The target is small ribosomal subunit protein uS15 from Neorickettsia.

Target sequence: MVDEKAEVIKKFRTADNDTGSAFVQVALFTRRINNLTRHLQGFKKDYSSRLGLLKIISKRRRLLNYLAKNDCQGCKNLMEMLDIRK

Starting nanobody, numbered sequentially along its chain: QVQLQESGGGLVQPGGSLRLSCAASGSISSVLAMGWYRQTPGNQRELVATILSDGKATYADSLKGRFTISRENAENTVYLQMNSLKPEDTAIYYCKYIVALRSGRGRAYWGQGTQVTVSS

Every structure and binding outcome described here is computed, not measured.

Q: The starting design has no reliably modelled position on the target. What happens when its CDR1 loop takes the substitution serine 30 to arginine?

A: Predicted binding is about the same, and the starting design remains the current lead. The longer, positively charged side chain leaves the placement unresolved.

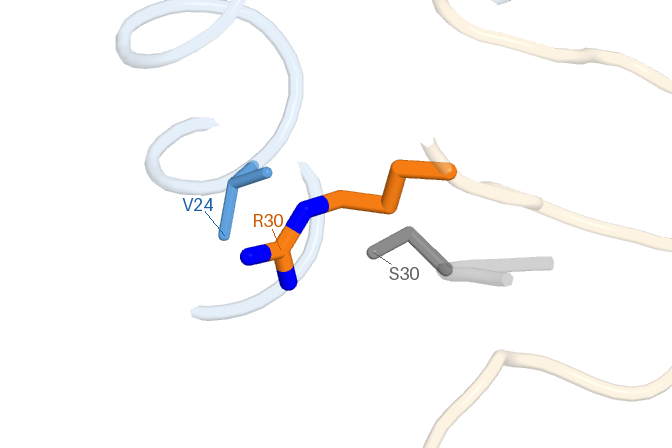
Serine 30 to arginine is shown with target Val24, with the old side chain gray, the new one orange and the target blue. Dashes in these pictures mark polar contacts in a single prediction; the text counts only contacts that most of the models share.

Q: Binder Ile98, in CDR3, likewise has no contacts that can be assigned. What does isoleucine 98 to phenylalanine do?

A: This variant is predicted to bind far more tightly and becomes the current lead. The nanobody now takes a defined position, with Phe98 against the target's helical residues Phe23, Gly74, Asn77 and Leu78. The broad ring probably fills a largely nonpolar hollow, where Gly74 leaves room by having no side chain.

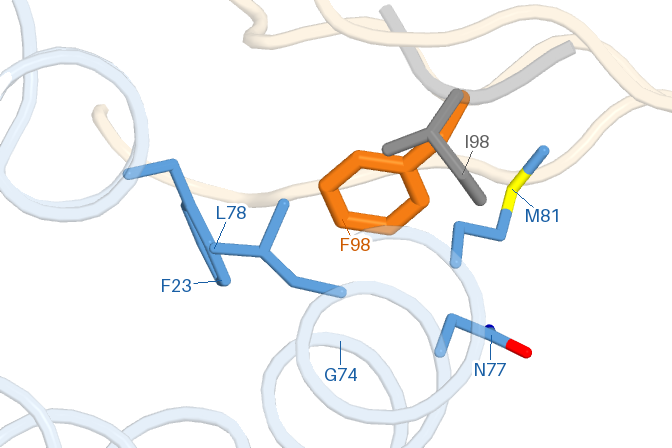
Isoleucine 98 to phenylalanine is shown among target Phe23, Gly74, Asn77, Leu78 and Met81.

Q: With Phe98 in place, binder Ser30 makes no consistent contact with the target. How does serine 30 to arginine fare here?

A: It scores about level with the current lead and is not kept. Arg30 only brushes target Gly20, Ser21 and Val24, suggesting a position at the rim of the interface.

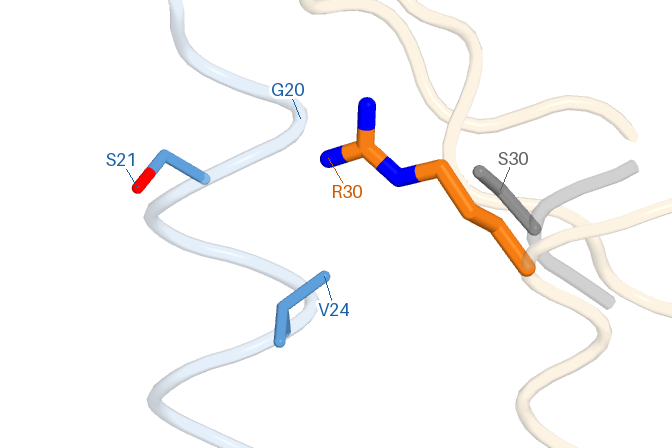
Serine 30 to arginine appears beside target Gly20, Ser21 and Val24.

Q: Binder Phe98 rests against target Phe23, Gly74, Asn77 and Leu78. What follows from phenylalanine 98 to serine?

A: The variant is a far poorer predicted binder, so Phe98 stays. The nanobody can no longer be placed with confidence, probably because a small polar side chain cannot replace the ring as a hydrophobic anchor.

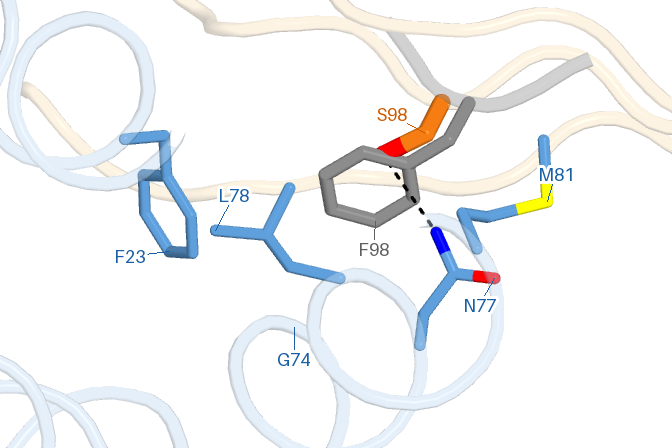
Phenylalanine 98 to serine is drawn with target Phe23, Gly74, Asn77, Leu78 and Met81.

Q: In CDR2, binder Thr58 grazes Asp83, a loop residue of the target. What is the effect of threonine 58 to asparagine?

A: The substitution is expected to enhance affinity and joins Phe98 in the current lead. Asn58 sits more fully against target Asp83. Its polar amide reaches farther than threonine's hydroxyl, which may suit this charged neighbour, though no specific hydrogen bond is evident.

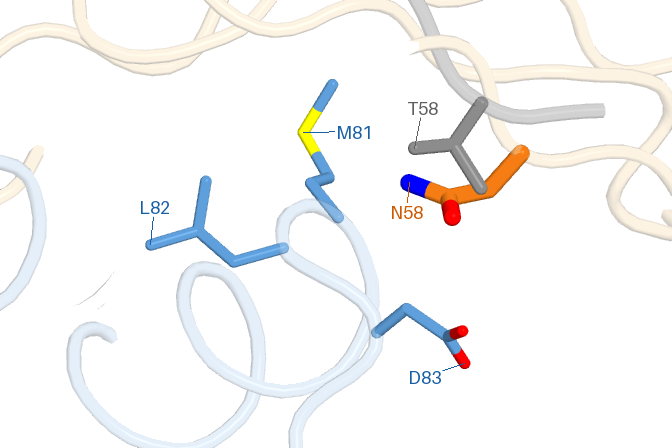
Threonine 58 to asparagine is shown near target Met81, Leu82 and Asp83.

Q: Binder Ser30 still lacks a regular partner on the target. Does serine 30 to arginine matter alongside Asn58?

A: Predicted affinity is again essentially unchanged, and serine stays. Arg30 skims target Asp18, Ser21 and Val24, apparently too loosely to profit from the aspartate's opposite charge.

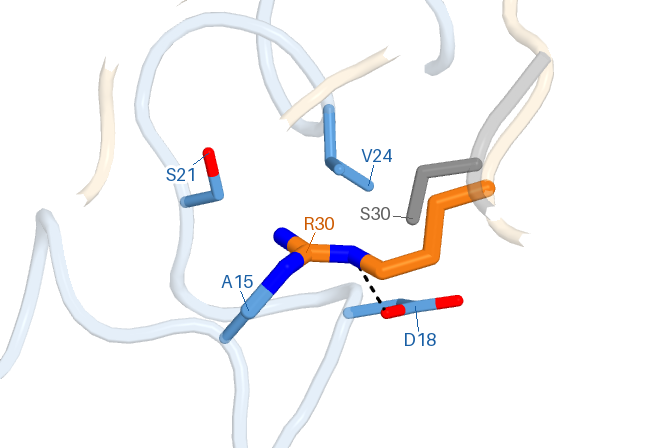
Serine 30 to arginine is drawn with target Ala15, Asp18, Ser21 and Val24.

Q: Binder Asp54, in CDR2, lies against Arg31 on a target helix. What comes of aspartate 54 to leucine?

A: The variant is predicted to bind more weakly and is set aside. Leu54 meets target Val8 as well as Arg31, while binder Ser30 gains contact with target Phe12 and binder Leu47 with target Glu80. These additions seem not to repay the loss of a negative charge beside the arginine.

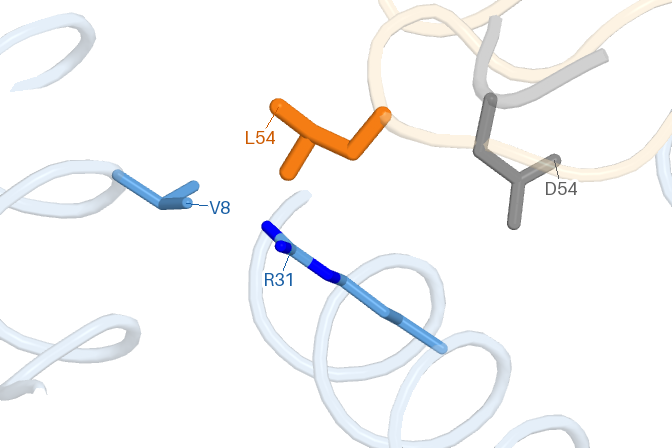
Aspartate 54 to leucine appears with target Val8 and Arg31.

Q: Binder Lys56, also in CDR2, leans on target Asn34. How does lysine 56 to tyrosine compare?

A: It scores below the current lead, which keeps lysine. Tyr56 retains target Asn34 and adds packing and a hydrogen bond with Arg38, and binder Asp54 gains a salt bridge to target Arg31. However, binder Leu32 loses target Ala27 and Leu78, and binder Asn58 loses target Asp83. The local gains appear to cost a good fit elsewhere.

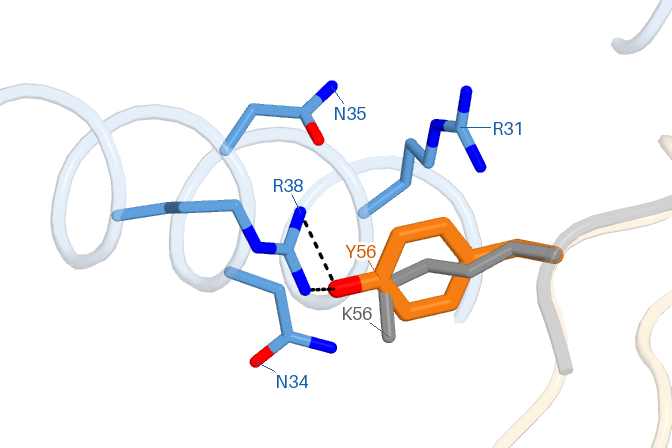
Lysine 56 to tyrosine is shown with target Arg31, Asn34, Asn35 and Arg38, the old binder overlaid on the new pose.

Q: Binder Leu52, in CDR2, presses against target Leu82. What does leucine 52 to alanine do?

A: This substitution is predicted to improve binding and is carried forward with Phe98 and Asn58. Ala52 hardly reaches target Leu82, but the binder's framework residue Leu47 now contacts target Glu80. Less bulk may let the neighbouring surface settle more comfortably onto the target.

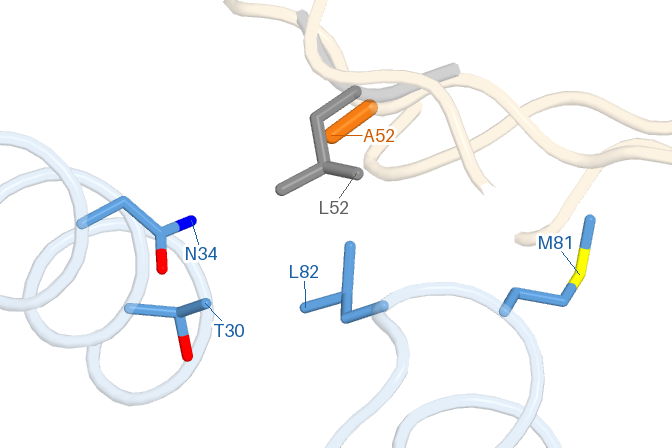
Leucine 52 to alanine is drawn with target Thr30, Asn34, Met81 and Leu82.

Q: Binder Gly35, at the end of CDR1, makes slight contact with target Met81. What happens with glycine 35 to leucine?

A: The change is expected to reduce affinity sharply, so glycine stays. No dependable arrangement of the complex emerges. A leucine here probably crowds the space used by target Met81 or disturbs the surrounding binder side chains.

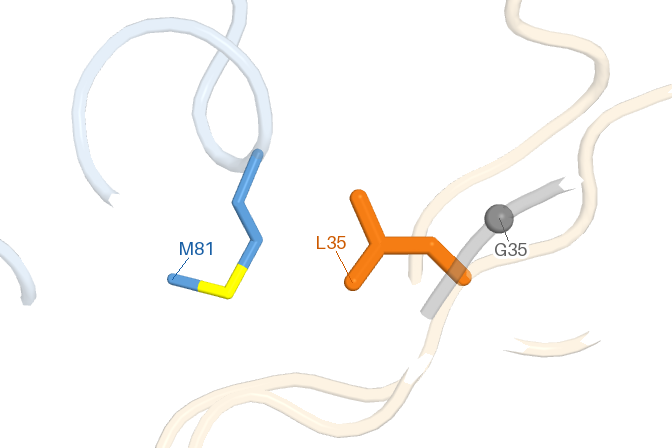
Glycine 35 to leucine appears next to target Met81.

Q: Binder Leu32, in CDR1, nestles among target Phe23, Val24, Ala27 and Leu78. How does leucine 32 to isoleucine fare?

A: The variant is a comparable predicted binder, and the current lead stands. Ile32 keeps target Phe23, Val24 and Ala27 and trades Leu78 for Leu82. This nonpolar patch seems to accept a different shape of similar size and chemistry.

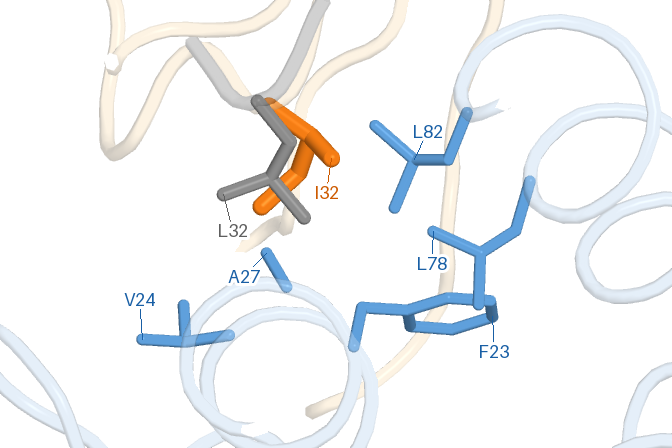
Leucine 32 to isoleucine is shown among target Phe23, Val24, Ala27, Leu78 and Leu82.

Q: Binder Lys56 still contacts target Asn34 now that the current lead carries Ala52. What does lysine 56 to tyrosine do in this setting?

A: This time predicted binding hardly moves, and lysine is retained. Tyr56 simply rests on target Asn34, without the earlier gains and losses. The cost of this substitution appears to depend on its surroundings, here the residue at binder position 52.

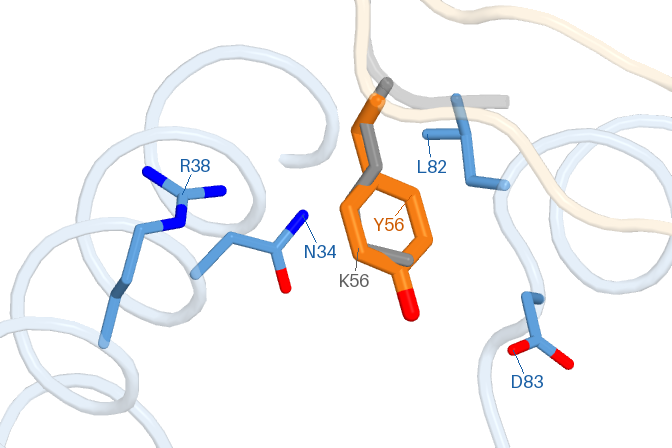
Lysine 56 to tyrosine is drawn with target Asn34, Arg38, Leu82 and Asp83.

Q: In CDR3, binder Gly106 makes a backbone hydrogen bond to Asp71 in a target loop. What follows from glycine 106 to threonine?

A: The variant scores far below the current lead and is dropped. Thr106 lies against target Phe23, the bond to Asp71 is gone, and binder Leu32 loses target Leu78. Glycine probably permits a backbone shape or close approach that branched threonine cannot match.

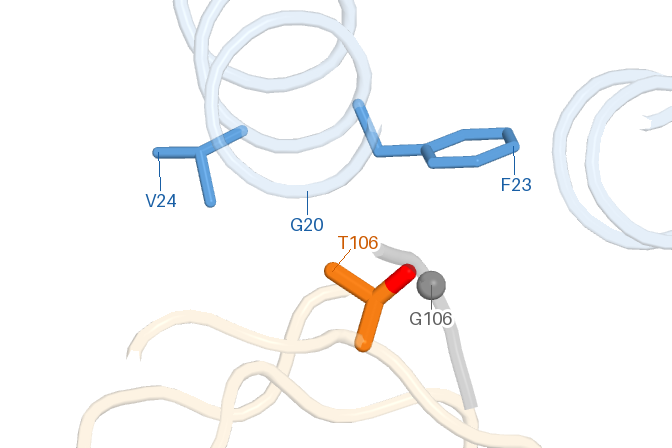
Glycine 106 to threonine is shown with target Gly20, Phe23 and Val24, the old binder overlaid on the new pose.

Q: Binder Ala108, in CDR3, lightly touches target Asn77. What is the effect of alanine 108 to tyrosine?

A: It is predicted to impair binding, so alanine stays. Tyr108 makes fuller contact with target Asn77, but the salt bridge between binder Lys96 and target Glu80 disappears. That charge pair is probably worth more than the added packing.

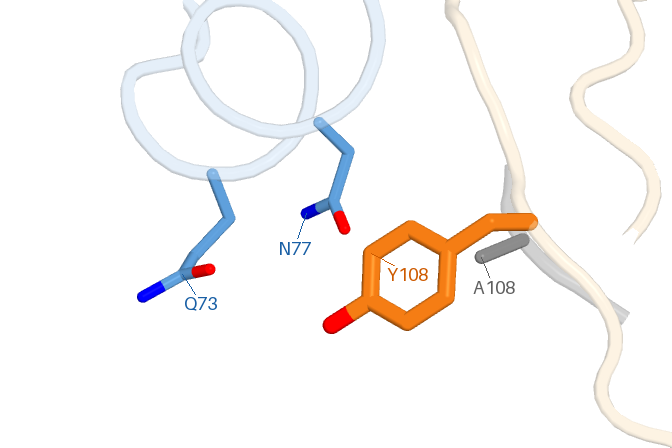
Alanine 108 to tyrosine appears beside target Gln73 and Asn77.

Q: Binder Leu101, in CDR3, has no persistent contact with the target. What comes of leucine 101 to tyrosine?

A: Expected affinity is about the same, and the substitution is not adopted. Tyr101 just reaches target Gly20, so this position probably lies mostly outside the interface.

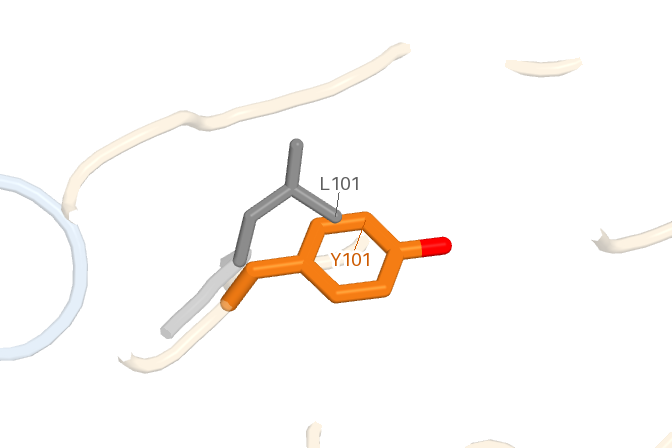
Leucine 101 to tyrosine is shown with no target residue close enough to draw.

Q: Binder Leu32 covers target Phe23, Val24, Ala27 and Leu78. How does leucine 32 to asparagine compare?

A: The variant is predicted to bind far more weakly, and leucine stays. Asn32 forms a hydrogen bond to the backbone of target Phe23 but gives up the nonpolar packing. Since isoleucine is tolerated and the similarly sized asparagine is not, hydrophobic character is probably what counts here.

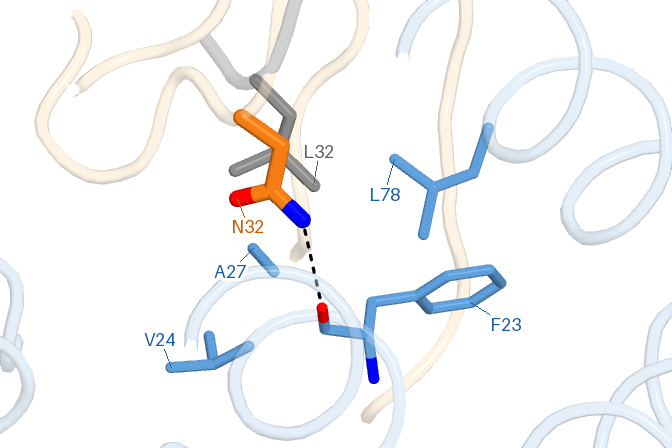
Leucine 32 to asparagine is drawn with target Phe23, Val24, Ala27 and Leu78.

Q: Binder Ala100, in CDR3, has glancing contacts with target Ser21, Phe23 and Val24. What does alanine 100 to leucine do?

A: It scores about even with the current lead, which keeps alanine. Leu100 settles against target Gly20 and binder Ala108 against target Asn77. Meanwhile binder Leu32 loses target Ala27 and Leu78, and binder Gly106 loses its bond to target Asp71. The contacts do not readily explain why these losses cost so little.

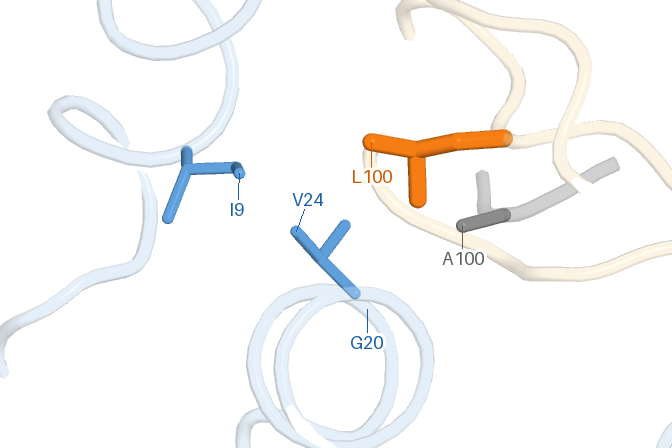
Alanine 100 to leucine is shown with target Ile9, Gly20 and Val24, the old binder overlaid on the new pose.

Q: Binder Phe98 remains seated among target Phe23, Gly74, Asn77 and Leu78. What happens with phenylalanine 98 to valine?

A: The result is a much poorer predicted binder, and phenylalanine is kept. Val98 contacts target Asn77, Leu78 and Met81 but no longer Phe23 or Gly74. Binder Tyr37 gains target Met81 and binder Ala108 gains target Asn77, while binder Leu32 loses target Ala27. With isoleucine, serine and valine all far behind, this site seems to need the reach and flat face of the ring as well as its nonpolar character.

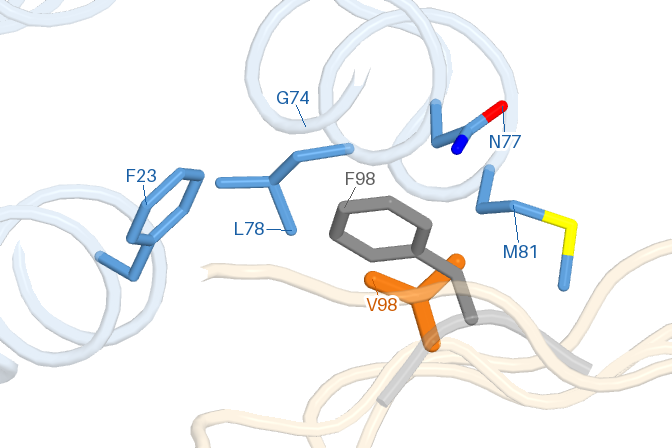
Phenylalanine 98 to valine appears among target Phe23, Gly74, Asn77, Leu78 and Met81.

The best design overall combines isoleucine 98 to phenylalanine, threonine 58 to asparagine and leucine 52 to alanine. It has a confidently modelled interface and is predicted to bind far more tightly than the starting nanobody.

Final sequence: QVQLQESGGGLVQPGGSLRLSCAASGSISSVLAMGWYRQTPGNQRELVATIASDGKANYADSLKGRFTISRENAENTVYLQMNSLKPEDTAIYYCKYFVALRSGRGRAYWGQGTQVTVSS

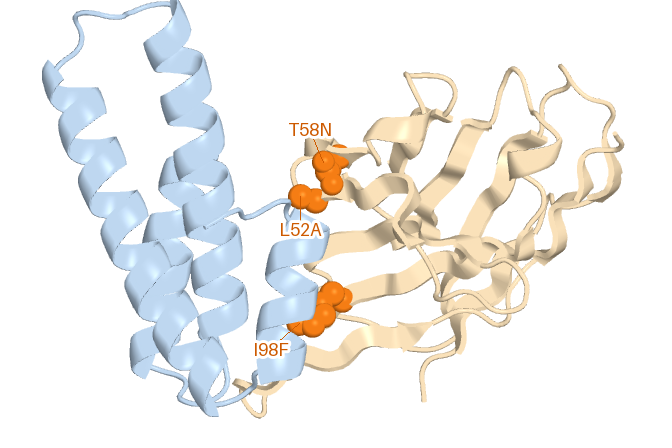
The whole final complex is shown with the target pale blue, the binder pale orange and the side chains that differ from the start as orange spheres.

The predictions favor a binder that covers the nonpolar patch on this target's helices. That means phenylalanine at binder position 98, against target Phe23, Gly74, Asn77 and Leu78, and leucine or isoleucine at position 32, against target Phe23, Val24 and Ala27. Nearby, binder Ala33, Thr50 and Lys96 gather around target Met81, and small side chains are preferred at two binder positions: glycine at 35 and alanine at 52.

Around this core, the predictions favor polar partners: binder Asp54 by target Arg31, binder Asn58 by target Asp83, and binder Gly106 with its backbone bond to target Asp71. In the model, binder Lys96 forms a salt bridge with target Glu80 and a hydrogen bond with Asn77, while binder Tyr37 and Thr50 hydrogen bond to target Glu80 and the Met81 backbone respectively, although no variant changes these three binder residues.

The changes to avoid are a smaller side chain at binder position 98, a polar one at 32, added bulk at 35, 106 or 108, and a nonpolar replacement for Asp54. Tyrosine at 56 is neutral at best, and the larger residues tried at 30, 100 and 101 bring no predicted gain.